Substitutions in a minibinder against Alicyclobacillus thioredoxin

A cysteine, the first of the closely spaced pair typical of thioredoxins, lay in a loop at the site examined on this Alicyclobacillus protein. Helices and further loops made up the rest of the surface. Every structure and effect on binding described here was computed, and none was measured at the bench.

Target sequence: MFTQLISLDDAQLSLLPPQSLLFLHTPLCGTCQVARRMLEVIVAMRSDIPLFEADANFVPATLHAWQIASVPALVYLVHGQVEAVQYAFSGVAELADRIARFLDGHADI

Starting binder, 71 residues: NIKLSNEELLEIAKKEYPEYKDAELVDAEDASEYGYPYARALLLKMKSGNYVKVYYDKDGEIPYLLIFPNQ

A model of the two together, with the target as the first chain:
């Protein structure tokens, strides 16, 4: 369901949709599985969500530049630039509402 | 290439971040493939059960680290 990105350099970021969501995770992160399931439910309910994922172990330079402190993290990207970073995955409904506000608030054309 | 041993790098992290004084070295890897300035990365396990990955440059400075909750 989620498109995996193996790099987050400027060339890759320029290819992303104008509003994009990036889920950051690692294999050793137990809480990442809970966050992933929430995102899977949300994408199943709204299939046009531009959701991508990356293993944080392979992209430290980008995460350093973005000041990412931990995983799981959901990064809100506008034209390849970080708009917000969310570390709290407290519930599907709350997460879905925030994602919807992000996508609908930036759908200005 | 980095000349410091994993043990020397671990001690650097413990000096820089006192909260890691009891951390256990779990793994080490060549980090040069991830680009400048990275030379080595250490995976540390905290007493809490969380992990931290500490990235070092060739001189042993720590430009970045990342925390992985293990819960």
């Amino acid at each position: 369901m989620f498109t995996q990105l193996i790099s987050l350099d400027d060339a890759q970021l320029s290819l992303l949709p104008p509003q994009s969501l990036l889920f950051l995770h690692t294999p050793l992160c137990g809480t990442c599985q809970v966050a992933r399931r929430m995102l899977e439910v949300i994408v199943a309910m709204r299939s046009d969500i531009p959701l991508f994922e990356a293993d944080a172990n392979f992209v430290p330079a980008t995460l350093h530049a973005w000041q990412i402190a931990s995983v799981p993290a959901l990064v809100y990207l506008v034209h390849g630039q970080v708009e917000a970073v969310q570390y709290a995955f407290s519930g599907v409904a709350e997460l879905a509402d925030r994602i919807a506000r992000f996508l609908d608030g930036h759908a200005d054309i | 290439n980095i000349k410091l041993s994993n043990e020397e790098l671990l001690e650097i992290a413990k000096k820089e971040y006192p909260e890691y004084k009891d951390a256990e070295l779990v793994d080490a890897e060549d980090a040069s493939e991830y680009g400048y300035p990275y030379a080595r990365a250490l995976l540390l396990k905290m007493k809490s059960g969380n992990y931290v990955k500490v990235y070092y440059d060739k001189d042993g400075e720590i430009p970045y680290l990342l925390i992985f909750p293990n819960q």

Each variant was compared with the parent sequence, meaning the best design up to that point. The starting binder could not be placed confidently on the target, so its residues had no dependable contacts.

The first variant had lysine in place of Pro63 and glutamine in place of Tyr64, both on the binder's fourth strand. The computed result was weaker binding, with the placement still uncertain.

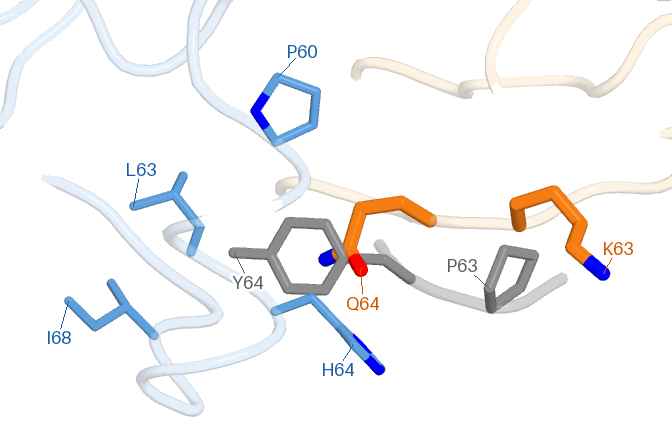
Binder Lys63 and Gln64 with target Pro60, Leu63, His64 and Ile68, with old side chains gray, new ones orange and target residues blue. In every panel, a dashed line is a polar contact in that particular model; only those that persist from model to model count as bonds in the text.

Leucine went in place of both Tyr38 and Gln71, in binder loops. Against the parent sequence, this was predicted to be worse. No reliable pose emerged to explain why.

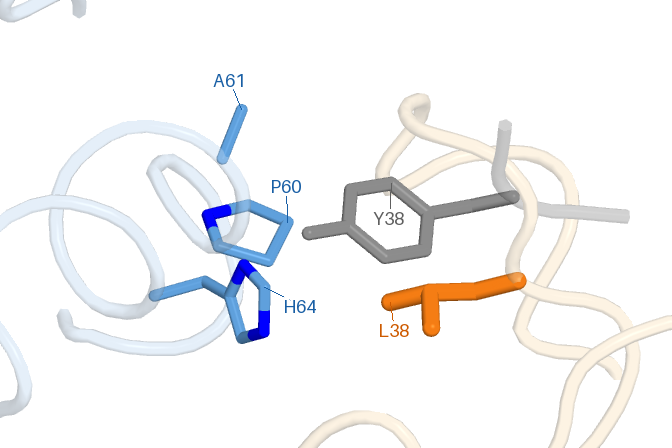
Leucine in place of binder Tyr38, with target Pro60, Ala61 and His64.

Another variant put arginine in place of Tyr51, on the binder's third strand, and leucine in place of Ile67, on the fourth. Introducing them left predicted affinity about the same. With neither design docked convincingly, that said little about tolerance, and the parent sequence stayed.

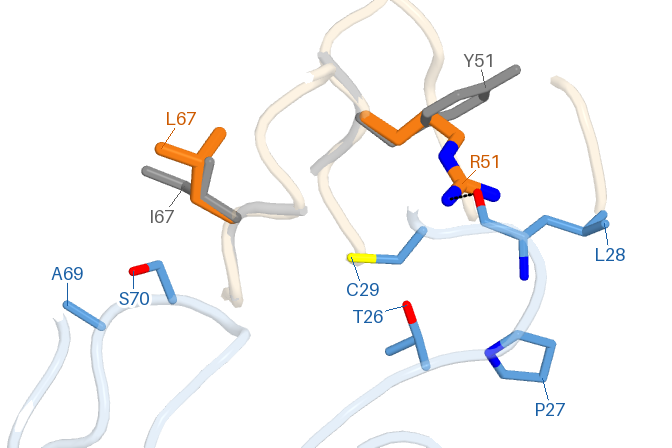
Binder Leu67 and Arg51, with target Thr26, Leu28, Cys29 and Ser70.

When tyrosine was introduced in place of Leu43, on the binder's second strand, with alanine in place of Leu66, on the fourth, modelled binding weakened. The pose remained unresolved.

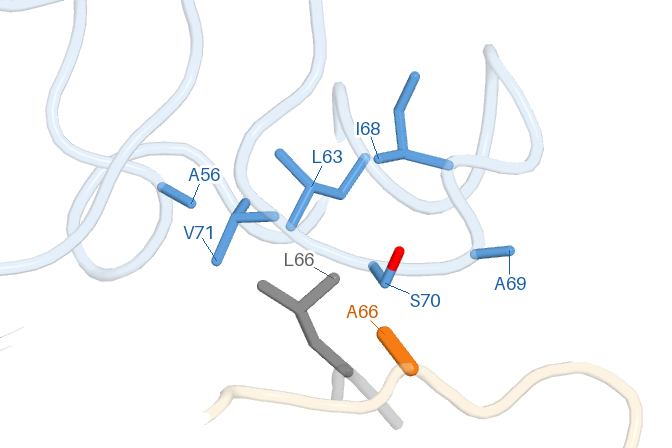
Alanine in place of binder Leu66, with target Leu63, Ile68, Ser70 and Val71.

As for valine in place of Tyr55 on the third strand, phenylalanine in place of Tyr64, tyrosine in place of Phe68 on the fourth and leucine in place of Gln71, the binder was expected to bind worse. The four effects could not be separated.

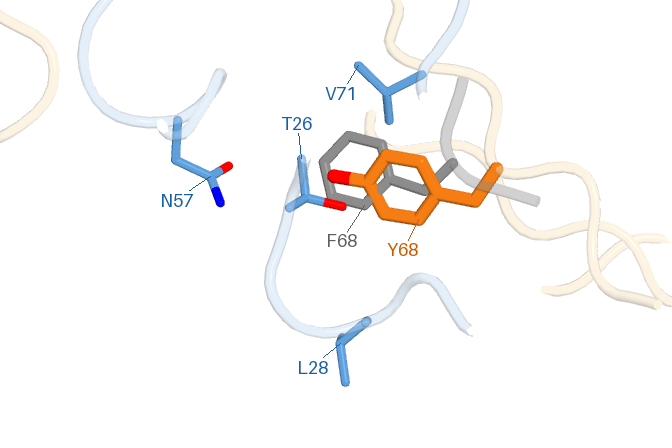
Tyrosine in place of binder Phe68, with target Thr26, Leu28, Asn57 and Val71.

Leucine in place of Tyr64 and tyrosine in place of Ile67 shifted an aromatic ring along the binder's fourth strand. Computed binding was weaker, again without a trustworthy interface.

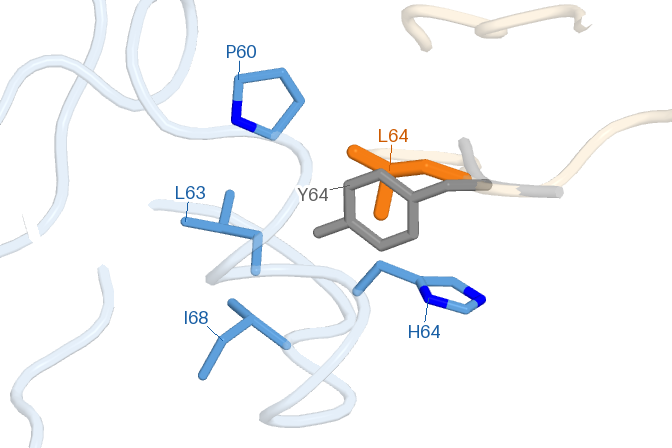
Leucine in place of binder Tyr64, with target Pro60, Leu63, His64 and Ile68.

Tyrosine in place of Ile67 was also tried with glutamine in place of both Tyr64 and Phe68. This binder compared unfavorably with the parent sequence in the prediction, and its position stayed in doubt.

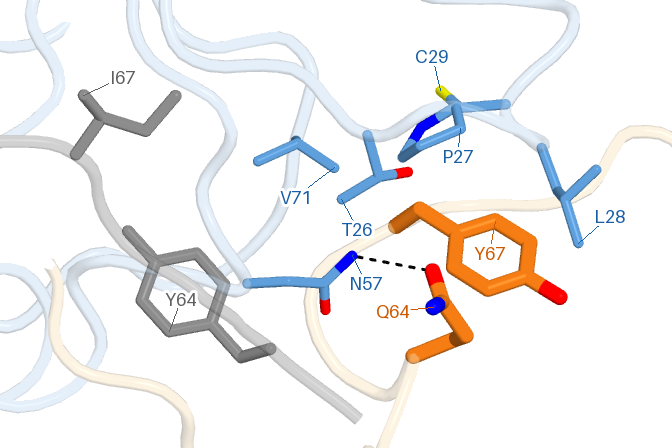
Binder Tyr67 and Gln64, with target Thr26, Leu28, Cys29 and Val71, the old binder overlaid on the new pose.

Introducing lysine in place of Tyr34 and isoleucine in place of Tyr38, which removed two rings from the binder's loops, decreased predicted affinity. There were no firm contacts to interpret.

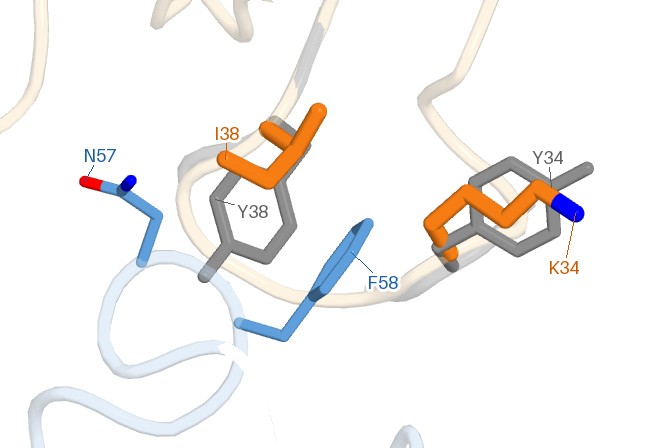
Binder Lys34 and Ile38, with target Asn57 and Phe58, the old binder overlaid on the new pose.

When the binder received glutamate in place of Lys21 and alanine in place of Lys58, both in loops, plus lysine in place of Tyr51 and phenylalanine in place of Tyr64, modelled binding declined. Docking was still ambiguous.

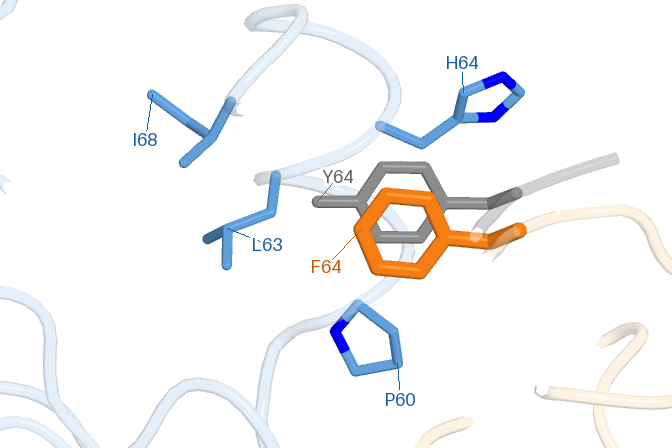
Phenylalanine in place of binder Tyr64, with target Pro60, Leu63, His64 and Ile68.

With glutamine in place of Tyr38, threonine in place of Pro63, tryptophan in place of Tyr64 and histidine in place of loop residue Asn70, the binder ended up a poorer predicted partner. It too lacked a settled pose.

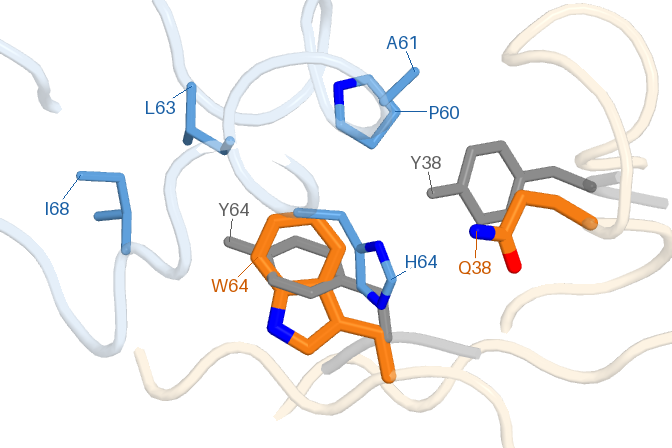
Binder Trp64 and Gln38, with target Pro60, Ala61, Leu63, His64 and Ile68.

The next variant had phenylalanine in place of Tyr34 and lysine in place of Glu61, in binder loops, and alanine in place of Leu65, on the fourth strand. Computed binding was far tighter, and this became the parent sequence, now with a defined pose. Phe34 rested on target Pro60, Ala65 grazed target Ile68 and Ala69, and Lys61 made no persistent contact. Perhaps trimming the leucine let the strand approach the target, though no substitution was tested alone.

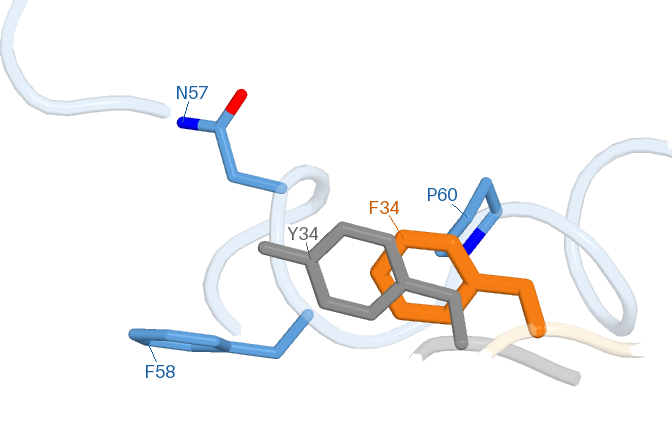
Phenylalanine in place of binder Tyr34, with target Asn57, Phe58 and Pro60.

Tyrosine then went in place of binder Phe34, the ring on target Pro60, and tryptophan in place of Tyr36, a loop residue with no lasting contact. The prediction was far worse than for the parent sequence. Tyr34 touched target Phe58 as well as Pro60, and Trp36 engaged nothing steadily, so the contacts did not account for the loss.

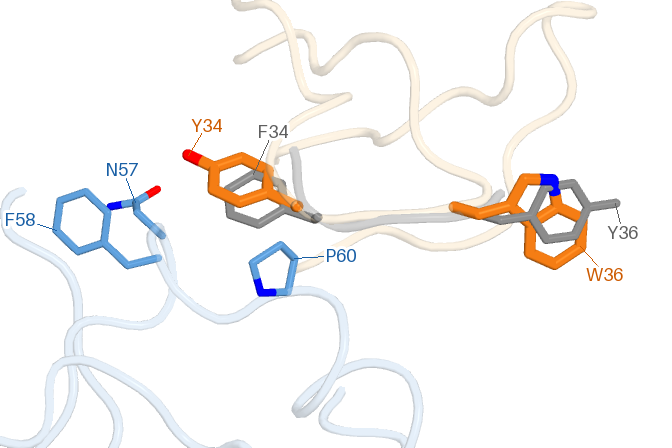
Binder Tyr34 and Trp36, with target Asn57, Phe58 and Pro60.

Binder Tyr51 lay against target Leu28, and Phe68 against target Thr26 and Val71. Binder Ile67 touched target Ser70 and shared backbone hydrogen bonds with target Ala69 and Val71. Introducing lysine in place of Tyr51, glutamine in place of Ile67 and alanine in place of Phe68 sharply decreased predicted affinity. The defined pose was lost. Glutamine can make the same backbone bonds, so the likelier cause was the loss of nonpolar packing.

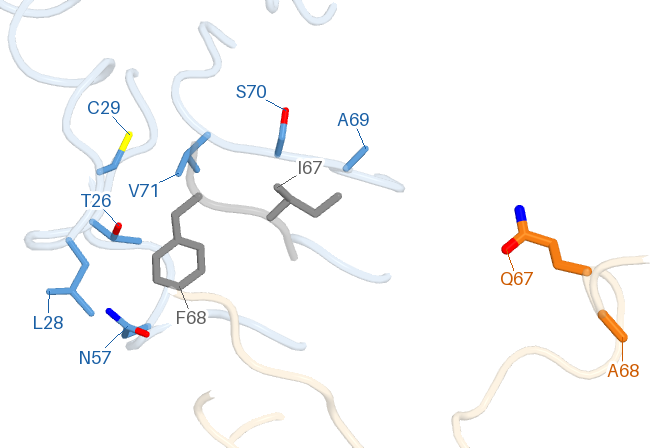
Binder Gln67 and Ala68, with target Thr26, Leu28, Ala69, Ser70 and Val71, the variant overlaid on the earlier design's pose.

Binder Tyr64 packed against target Leu63 and His64 and hydrogen-bonded to the backbone of target Ile68, while binder Leu66 covered target Ile68 and Ser70. When phenylalanine was introduced in place of Tyr64 and alanine in place of Leu66, with tyrosine in place of Phe34 at target Pro60, modelled binding weakened greatly. No dependable pose survived. Removing a hydrogen-bonding hydroxyl and most of a leucine plausibly loosened the strand.

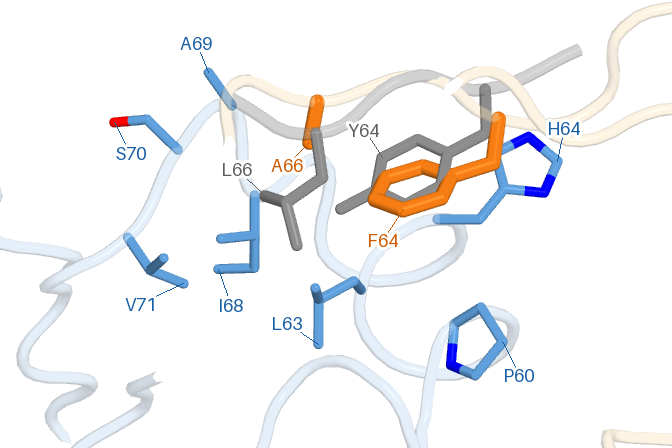
Binder Phe64 and Ala66, with target Leu63, His64, Ile68 and Ser70.

Binder Tyr38 leaned on target Ala61 and His64 and hydrogen-bonded to that histidine. Tryptophan went in its place, with isoleucine in place of Phe34 and leucine in place of both Tyr51 and Phe68, rings that had met target Pro60, Leu28, and Thr26 and Val71, respectively. The binder was expected to bind far worse, and its placement became uncertain. All four replacements were hydrophobic, suggesting that shape or the Tyr38 hydroxyl mattered too.

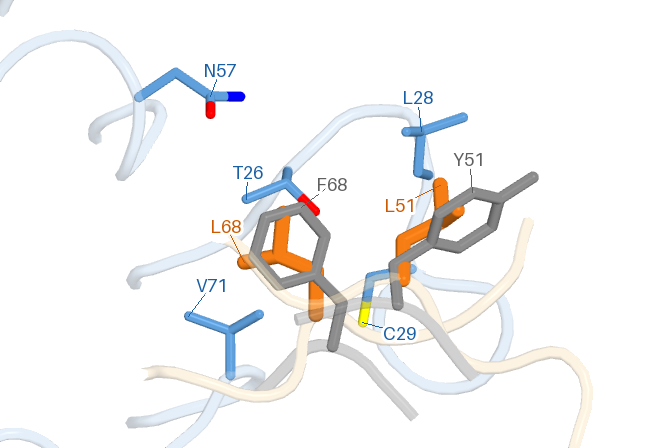
Binder Leu68 and Leu51, with target Thr26, Leu28, Cys29 and Val71, the variant overlaid on the earlier design's pose.

Lysine in place of Leu4, a binder loop residue with no steady target contact, accompanied tyrosine in place of Phe34, the partner of target Pro60. Computed binding was much weaker. Yet Tyr34 kept Pro60 and added target Phe58, binder Tyr64 also reached Pro60, and Lys4 found no regular partner. The contacts left this drop unexplained.

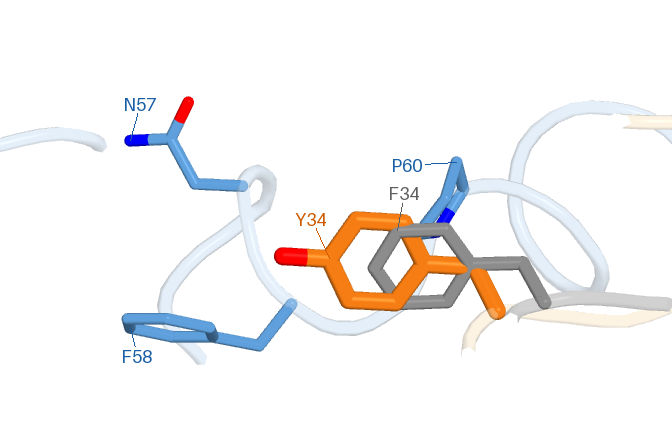
Tyrosine in place of binder Phe34, with target Asn57, Phe58 and Pro60.

Tyrosine in place of Phe34, at target Pro60, was next paired with lysine in place of Pro69, a binder loop residue whose backbone hydrogen-bonded to that of target Gly30. The prediction was far better, and this became the parent sequence. Tyr34 stayed on Pro60 and bonded to the backbone of target Asn57. Lys69 made backbone hydrogen bonds with target Gly30, Thr31 and Val71 and packed against target Ser70, while binder Asn70 gained a bond to the Gly30 backbone. Proline has no amide hydrogen and restricts the chain, so replacing it probably allowed this closer pairing. Tyr34 had also appeared in losing variants, although its share here was not isolated.

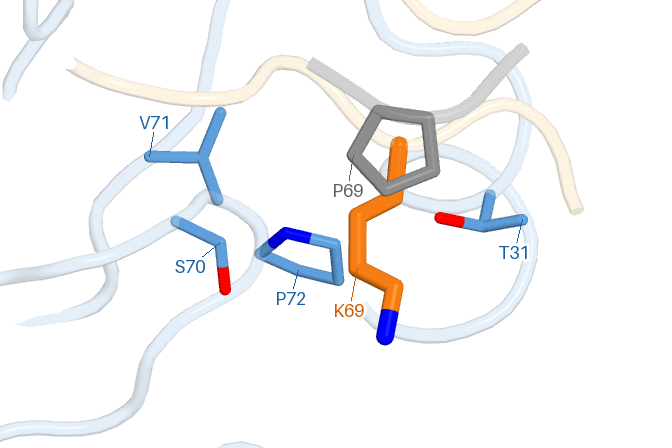
Lysine in place of binder Pro69, with target Thr31, Ser70, Val71 and Pro72.

Isoleucine then went in place of binder Tyr34, which met target Asn57 and Pro60, and alanine in place of Pro63, whose backbone bonded to target His64. With them came leucine in place of Met46, on the second strand, and asparagine in place of Ser48, in a loop, where neither old residue held a target contact. Introducing the four increased predicted affinity, and they were kept. Ile34 retained Pro60 but lost the Asn57 bond, Ala63 preserved the His64 bond, and Leu46 and Asn48 made no steady contacts. Binder Leu43 newly packed against target Leu28, which may have helped, but no single substitution could be credited.

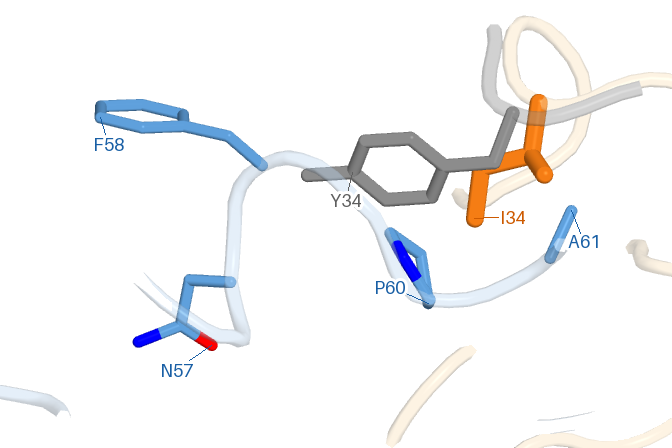
Isoleucine in place of binder Tyr34, with target Asn57, Phe58, Pro60 and Ala61.

That variant was the best overall, with a confidently modelled interface and far better predicted binding than the start.

Final binder: NIKLSNEELLEIAKKEYPEYKDAELVDAEDASEIGYPYARALLLKLKNGNYVKVYYDKDGKIAYALIFKNQ

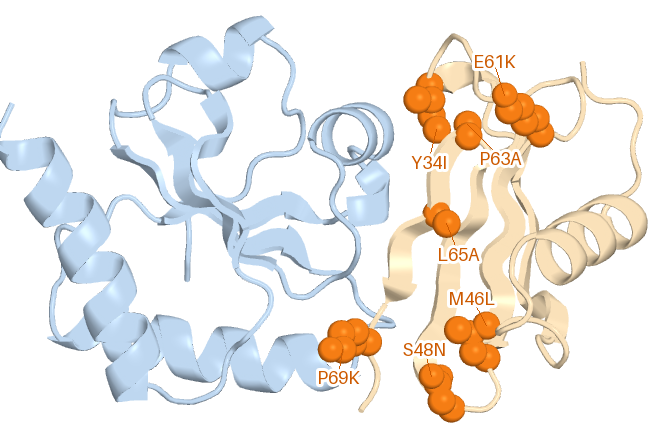
The whole final complex, target pale blue and binder pale orange, with side chains that differ from the start as orange spheres.

The predictions favored a binder strand laid along target residues 68 to 71, with backbone hydrogen bonds from binder positions 67 and 69, and with 69 and 70 reaching target Gly30. Position 69 appeared to need a free backbone amide, and position 65 may need to stay small. Nonpolar side chains flanked this pairing: binder Leu66 on target Ile68, Phe68 on target Thr26, Leu28, Cys29 and Val71, and Leu43 and Tyr51 on target Leu28.

On the helical side, the models favored tyrosines at binder positions 38 and 64, which combined packing around target His64 with hydrogen bonding. Binder Lys53 bonded to target Asn57, and Tyr55 joined position 34 in covering target Pro60, where phenylalanine, tyrosine and isoleucine each featured in an improved design. On the evidence of combined substitutions, the predictions argued against proline at binder position 69, against shrinking Leu66 or Phe68, and against replacing the tyrosines at 38, 51 and 64.